Mutating an antibody Fv against an ArsR-type helix-turn-helix protein

The target is an HTH arsR-type domain-containing protein: MENDYKALTNSAELLKVLAHPVRLCIVRGLLDNGGCNVTFMQNCLDMPQSTISQHLQKLRSVGIIEGERNGLEINYRVVNNKVEKIIKALEI

The starting antibody Fv is: VH: QVQLQQWGAGLLKPSETLSLTCAVYGGSIDNYRWSWIRQPPGKGLEWIGEISPGIYENYNPSLKSRVTMSVDTSKNQFSLKVSSVTAADTAVYFCARKELRYNGMGVWGKGTTVTVSS VL: QSVLTQPPSASGTPGQRVSISCSGSSSNIAYLFVWWYQQLPGTAPKLLIFLTNRRPSGVPDRFSGSKSGTSASLAISGLRSEDEADYYCAARDFSLKANVFGTGTKVTVL

A model of the two together, with the target as the first chain:
């Protein structure tokens, strides 16, 4: 076992952020739909915008998703190619 | 610079199975979604499906019962099969790579004309 | 009835602005991204607009995309003869769980 665990910090943070049922659902939905806006997430998850926004900020903070402004709304998409592999490995 | 070369039998009889292959040059087949799209003569584009090796498959619902896509990672190729063809399957068939940065089909093959005799 | 409906044709003279509509629904364009593809005669389609309003490298800024409600629009400003092509919108439809192309618009430069 090598003593280089500090090099694993970014991977560990990625997994920490994915370790939430709502965030897994958001990520799976973004992958299935090629991205979507917040209103779609609110309707699908039956959650307030403020709750959805908190989860989106966490996903964004580790580079899983990005927002694209389209007029008055922001649309989100997955931008990390490892995330789809993780979702598949979880069989969800 | 990624290039797609595609091939397969161009003339089929009704009830046969259409089989097309797309080879990927200048890049790996891993970490992308790969698509097939068709265009009947004088008509618009129709999405057939997309596949990501070992991860994801999604097919046009109107074709799903007859369509199979597969990936051969050792050959850096992906393939399309359409069973029980009819004249309605006559089209130019395109393969394409879905680009992560575009979340859309940014690289296309040149097309393969498939004709199903009436 | 098509999921994404476009006018069959549009035309203009060189230098004019041409707009192409793409009529969708709350199952696609209202909530999801839109793509546009250009198909020159006898060639494969080429990605022209991604994520509703962005251009890939090499696409001139005279091509622009937008959406409002259940509709998307492609605009071609400063129309040139080389813009004579078929144009297709595309989107995911979450009810069908499928990607869908629009019916296509032939642009003619007069």
């Amino acid at each position: 076992m090598e003593n280089d665990y500090k090099a694993l910090t970014n991977s560990a943070e990625l997994l920490k952020v994915l370790a939430h049922p709502v965030r897994l659902c958001i990520v799976r939905g973004l992958l299935d739909n090629g991205g979507c806006n917040v209103t779609f997430m609110q309707n699908c998850l039956d959650m307030p915008q403020s709750t959805i926004s908190q989860h989106l900020q966490k996903l964004r903070s580790v580079g899983i998703i990005e927002g694209e402004r389209n007029g008055l709304e922001i649309n989100y998409r997955v931008v990390n190619n490892k995330v789809e592999k993780i979702i598949k490995a979880l069989e969800i | 610079q990624v290039q797609l070369q595609q091939w397969g039998a161009g003339l089929l009889k009704p009830s046969e199975t259409l089989s097309l292959t797309c080879a990927v040059y200048g890049g790996s087949i891993d970490n992308y979604r790969w698509s097939w799209i068709r265009q009947p003569p004088g008509k618009g584009l129709e999405w057939i499906g997309e596949i990501s090796p070992g991860i994801y498959e999604n097919y046009n619902p109107s074709l799903k019962s007859r369509v199979t896509m597969s990936v051969d990672t050792s050959k850096n190729q992906f393939s399309l099969k359409v069973s029980s063809v009819t004249a309605a399957d006559t089209a130019v068939y395109f393969c394409a790579r879905k680009e992560l940065r575009y979340n859309g089909m940014g690289v296309w093959g040149k097309g393969t004309t498939v004709t199903v005799s009436s | 009835q098509s999921v994404l409906t476009q006018p069959p044709s549009a035309s203009g003279t060189p230098g004019q602005r041409v707009s192409i509509s793409c009529s969708g629904s709350s199952s696609n364009i209202a909530y999801l991204f839109v793509w546009w593809y250009q198909q020159l005669p006898g060639t494969a389609p080429k990605l022209l607009i991604f994520l509703t309003n962005r251009r890939p490298s090499g696409v001139p800024d005279r091509f622009s995309g937008s959406k409002s409600g259940t509709s998307a629009s492609l605009a071609i400003s400063g129309l040139r003869s080389e813009d004579e092509a078929d144009y297709y919108c595309a989107a995911r439809d979450f009810s069908l769980k499928a990607n869908v192309f629009g019916t296509g618009t032939k642009v003619t430069v007069l």

The site spans a target loop at Gly34 to Asn37, its flanking helices, strands carrying Glu68, Glu73 and Arg77, and a helix bearing Glu84, Lys85 and Lys88. Antibody residues are marked VH or VL, and unmarked residues belong to the target. Numbering is sequential along each chain. All structures and binding effects are computed rather than measured, and may be mistaken.

The first step combines VH Leu100Val, VL Arg54Leu and VL Phe94Tyr, and is predicted to diminish binding greatly. The original residues touch Val79 and Asn81, pair with Glu68, and rest on Phe40, respectively. Leucine cannot keep that salt bridge, but the variant has no reliable placement to show what fails.

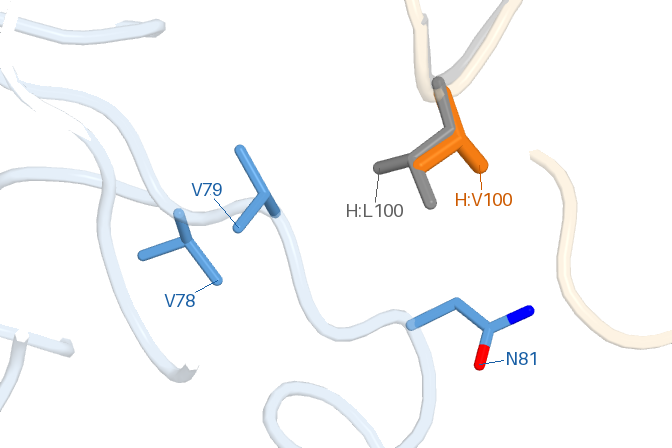
VH Leu100Val near Val79 and Asn81, with the old side chain gray, the new one orange and target residues blue. Here and below, any dashes link polar atoms that lie close in one sampled model; the text counts only contacts that most of the models share.

VH Arg101Lys with VL Phe33Asn gives a far poorer predicted binder. The arginine only grazes Arg77, whereas the ring lies against Gly35, Glu68, Asn75 and Tyr76. Losing that broad surface is the likelier cause, though the new complex is too uncertain to inspect.

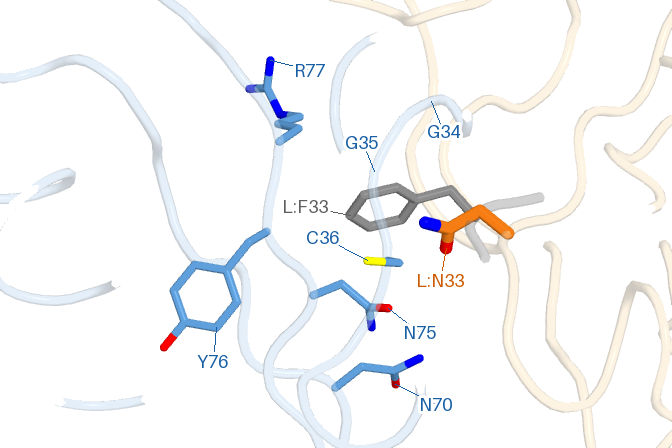
VL Phe33Asn beside Gly35, Asn75 and Tyr76.

VL Leu51Gln with VL Asn53Tyr is predicted to be harmful. Tyrosine settles against Asn70, but glutamine gives up leucine's packing on Glu68 and Arg77. The carbon stems of these charged residues may prefer a nonpolar neighbor.

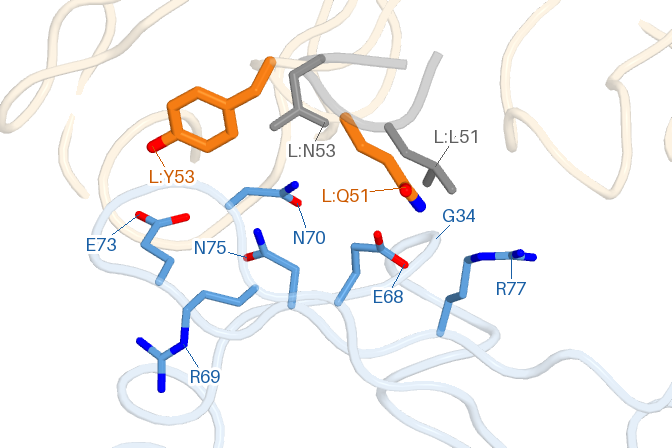
VL Leu51Gln and VL Asn53Tyr near Glu68, Asn70 and Arg77.

VL Thr52Asn with VL Lys97Arg is predicted to boost binding, and this variant replaces the start as the working design. Asparagine touches Asn70, as threonine did. Arginine forms a salt bridge with Asp32 where lysine had no lasting partner, a plausible but unisolated source of the gain.

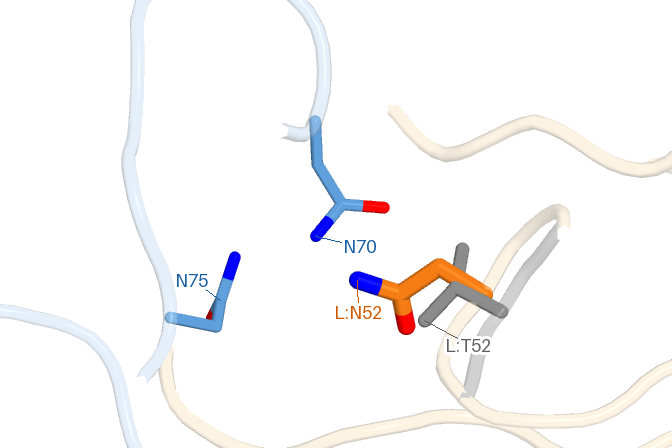
VL Thr52Asn beside Asn70 and Asn75.

With VL Ala30Gly and the reversion VL Asn52Thr, the Fv is predicted to bind more weakly. Threonine still meets Asn70, but glycine loses alanine's backbone hydrogen bond to Asn37, perhaps because it makes the loop more flexible.

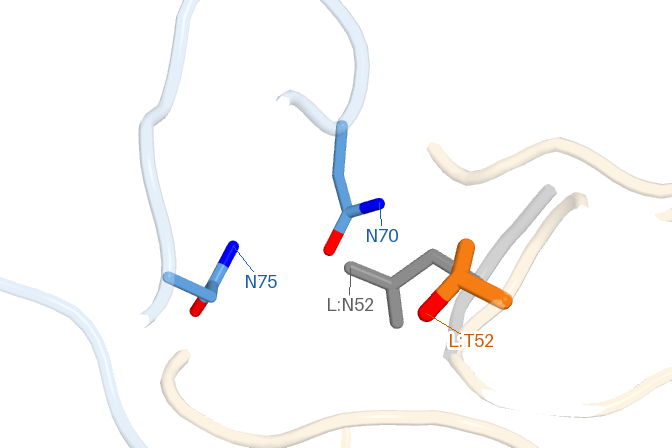
VL Asn52Thr beside Asn70 and Asn75.

VH Ile55Val with VL Ala30Arg makes a better predicted binder, and both join the working design. Valine stays against Glu84 and Lys88 while releasing Lys85. Arginine keeps the backbone bond to Asn37 and adds a salt bridge to Glu73, so one residue now holds two parts of the target.

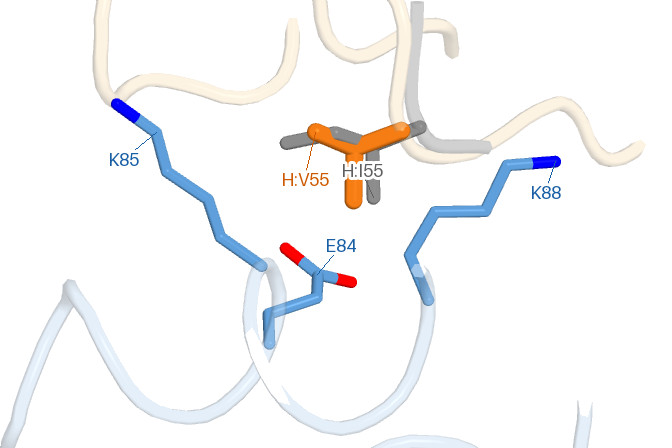
VH Ile55Val against Glu84, Lys85 and Lys88.

The next step, VH Leu100Trp, VL Arg54Thr and VL Phe94Trp, is predicted to diminish binding. The VH tryptophan adds Val78 to leucine's contacts, and the VL tryptophan stays on Phe40. Threonine loses both packing and charge pairing with Glu68, a loss the larger rings may not offset.

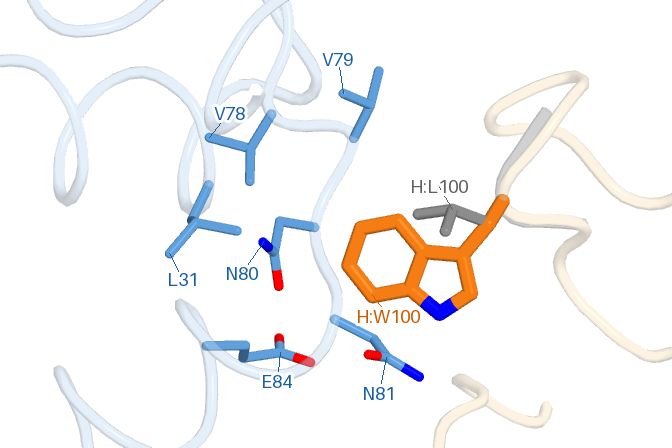
VH Leu100Trp near Val78, Val79 and Asn81.

VH Glu99Asp with VL Asn53Lys is predicted to be harmless but no help, and is not kept. Neither acid steadily touches the target. Lysine replaces a hydrogen bond to Asn70 with one to the Arg69 backbone, apparently an even trade.

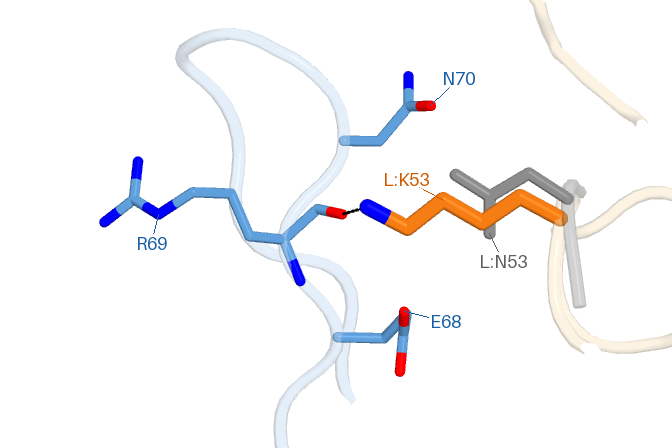
VL Asn53Lys beside Arg69 and Asn70.

VL Tyr31Asn with VL Phe94Leu is predicted to be very harmful. Asparagine preserves the backbone pairing with Asn37 but lacks tyrosine's contact with Thr39 and hydrogen bond to Asn43. Both new residues touch Phe40, while VL Leu32 no longer does. Two smaller side chains probably cover this patch less well than two aromatic rings.

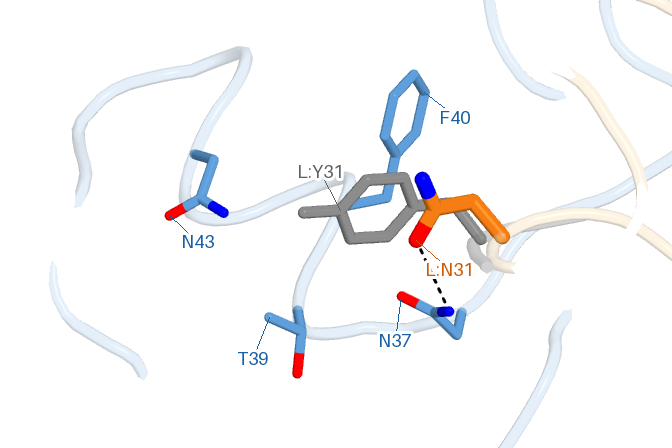
VL Tyr31Asn near Asn37, Thr39, Phe40 and Asn43.

Together, VH Asn103Gln, VL Leu32Gln and VL Arg92Leu yield a much poorer predicted binder. The original asparagine and arginine bond to the backbone at Gly34 and Asp32, while the leucine nestles against Asn33, Cys36 and Phe40. The variant cannot be placed with confidence, perhaps because three holds on one short stretch change at once.

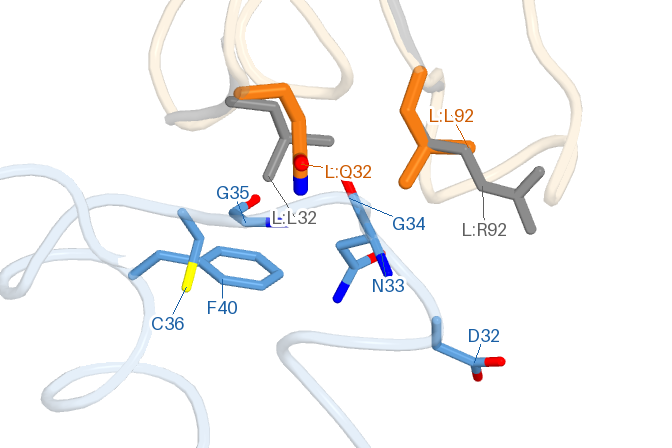
VL Leu32Gln and VL Arg92Leu, overlaid on the earlier design's pose, near Asp32, Asn33 and Cys36.

VH Ser52Glu with VL Arg30Lys is predicted to diminish binding. Glutamate puts a negative charge near Glu84, which serine only brushed. Lysine retains the backbone bond to Asn37 but, despite its positive charge, misses the Glu73 salt bridge. Either change could account for the decline.

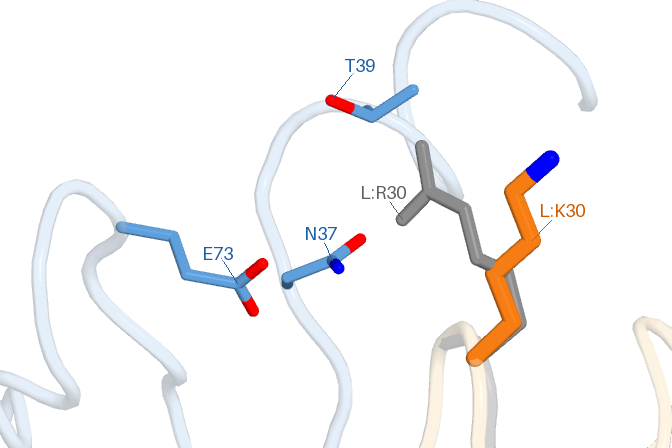
VL Arg30Lys near Asn37 and Glu73.

The variant carrying VH Val55Ile and VL Arg92Ser is predicted to bind more weakly. Isoleucine recovers its contact with Lys85. Serine loses arginine's bond to the Asp32 backbone and scarcely reaches Asn33, suggesting that length matters here.

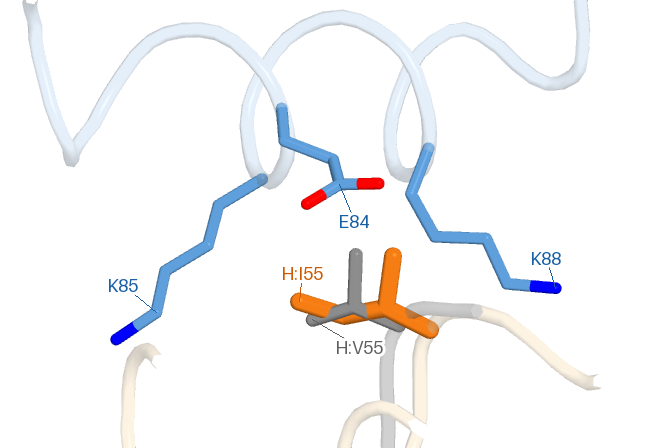
VH Val55Ile against Glu84, Lys85 and Lys88.

VL Arg30Thr with VL Arg92Thr is predicted to diminish binding sharply. The backbone bond to Asn37 and the packing on Asn33 survive, but the links to Glu73 and Asp32 vanish. Short, neutral threonine seems unable to replace arginine's far-reaching polar tip.

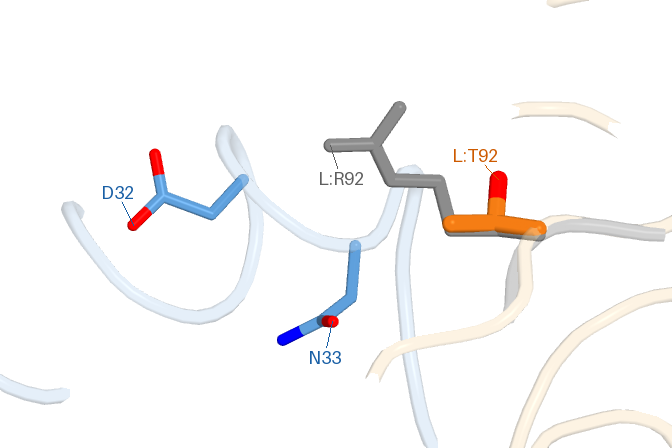
VL Arg92Thr beside Asp32 and Asn33.

VL Leu32Asn with VL Asn52Phe gives a poorer predicted binder. The new asparagine exchanges packing on Asn33, Cys36 and Phe40 for bonds to the backbone of Asn33 and Gly35. Phenylalanine spreads across Glu68, Asn70 and Asn75 but forfeits a hydrogen bond to Asn70, and VL Arg30 loses its bond to Asn37. New polar contacts may not repay the cost of shedding water.

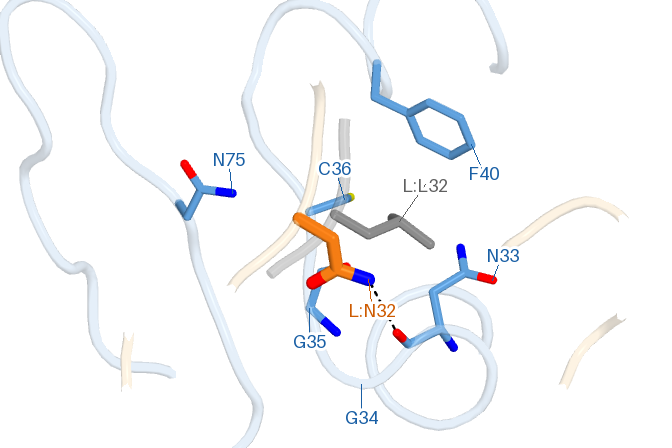
VL Leu32Asn near Asn33, Gly35, Cys36 and Phe40.

A step combining VH Gly54Glu, VH Val55Trp and VH Asn103Asp is predicted to be severely harmful. Glutamate finds no stable partner where glycine skimmed Lys88, and tryptophan trades Glu84 for Lys85. Aspartate loses the bond to the Gly34 backbone, plausibly because it lacks asparagine's hydrogen bond donor.

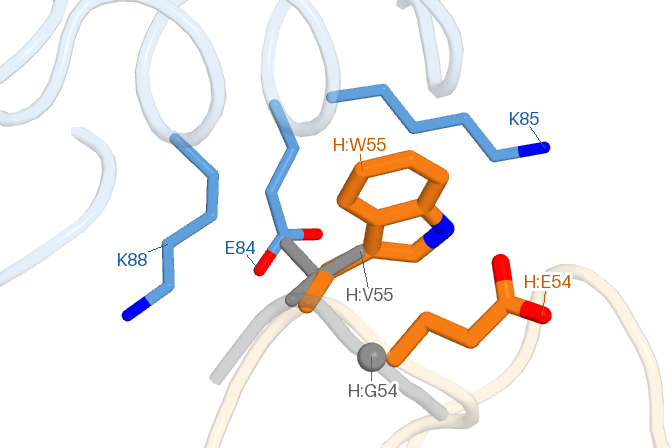
VH Gly54Glu and VH Val55Trp near Glu84, Lys85 and Lys88.

With VH Glu99Asp, VH Tyr102Asp and VL Asn53Lys, the Fv is predicted to bind more tightly, and all three enter the working design. Lysine again swaps Asn70 for the Arg69 backbone. Two of these mutations were neutral as a pair, which points to VH Tyr102Asp, at least in their company. Neither tyrosine nor aspartate steadily touches the target, so direct contacts do not explain the gain. The loop may shift, since VH Arg101 gains a backbone bond to Arg77 while VH Asn103 loses its bond to Gly34.

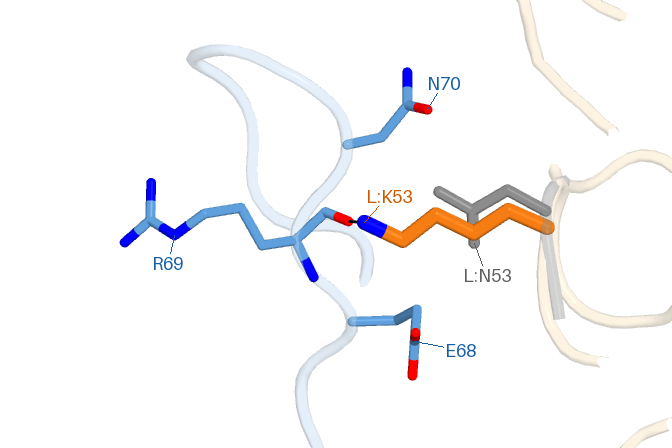
VL Asn53Lys near Glu68, Arg69 and Asn70.

VH Ser52Leu with VL Arg30Asn is predicted to diminish binding. Leucine, like serine, hardly meets Glu84, and VH Val55 loses contact with it. Asparagine keeps the backbone bond to Asn37 without the Glu73 salt bridge, again suggesting that arginine's side chain contributes.

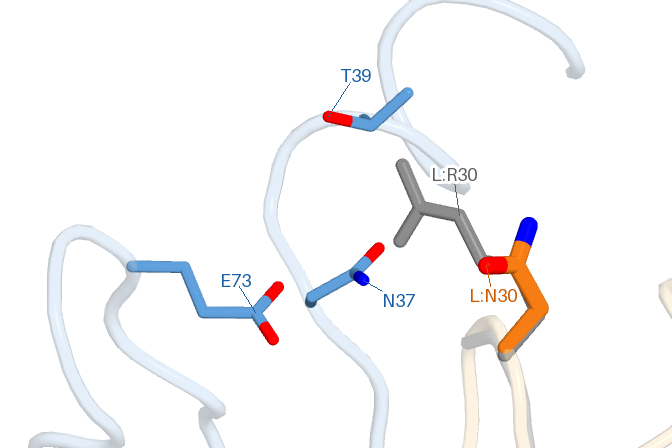
VL Arg30Asn near Asn37 and Glu73.

VH Arg33Trp with VL Leu32Thr produces a far poorer predicted binder. Tryptophan touches and hydrogen bonds to Glu84, but gives up arginine's salt bridge there and its bond to the Leu31 backbone. Threonine bonds to the Gly35 backbone instead of resting on Asn33 and Cys36. These hydrogen bonds appear to be inadequate substitutes.

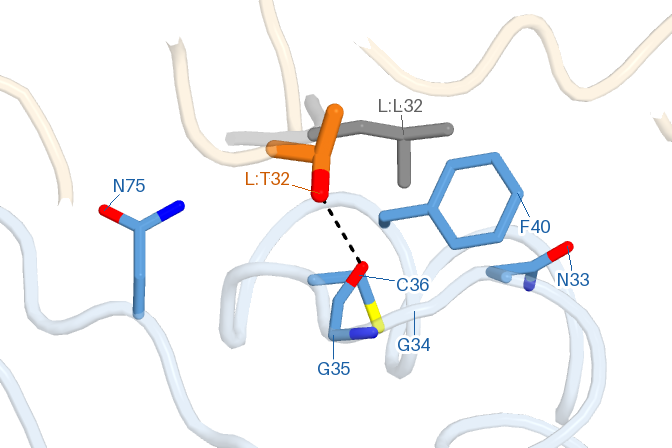
VL Leu32Thr near Asn33, Gly35 and Cys36.

The best design overall is a far better predicted binder than the start, with a confidently modelled interface. It carries Ile55Val, Glu99Asp and Tyr102Asp in VH, and Ala30Arg, Thr52Asn, Asn53Lys and Lys97Arg in VL.

Its sequence is: VH: QVQLQQWGAGLLKPSETLSLTCAVYGGSIDNYRWSWIRQPPGKGLEWIGEISPGVYENYNPSLKSRVTMSVDTSKNQFSLKVSSVTAADTAVYFCARKDLRDNGMGVWGKGTTVTVSS VL: QSVLTQPPSASGTPGQRVSISCSGSSSNIRYLFVWWYQQLPGTAPKLLIFLNKRRPSGVPDRFSGSKSGTSASLAISGLRSEDEADYYCAARDFSLRANVFGTGTKVTVL

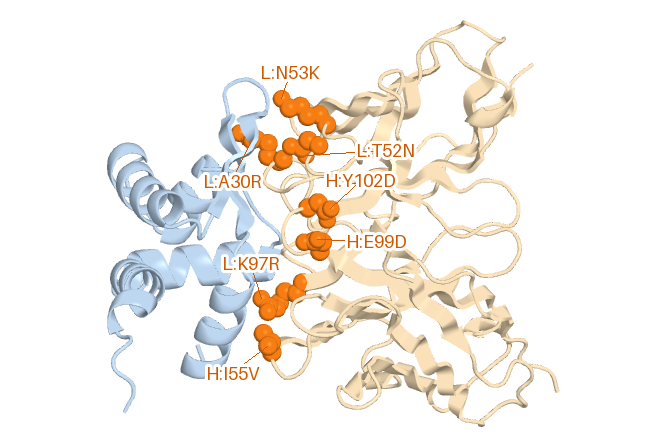
The final complex, with the target pale blue, the antibody pale orange and side chains that differ from the start as orange spheres.

Against this target, the predictions favor arginines facing the acidic residues: VL 30 at Glu73, VL 54 at Glu68, VL 92 and VL 97 at Asp32, and VH 33 at Glu84. They also favor aromatic rings at VL 31 and VL 94 around Phe40, and at VL 33 between the loop and strands. Leucine suits VL 32, VL 51 and VH 100, a compact valine suits VH 55, and aspartate at VH 102 seems to help indirectly.

The predictions argue against shortening those arginines, exchanging nonpolar packing for small polar side chains, and placing an acid or extra bulk near Glu84. Because the mutations come in groups, these preferences are inferences, best supported where several variants agree, as at VL 30, VL 32 and VL 92.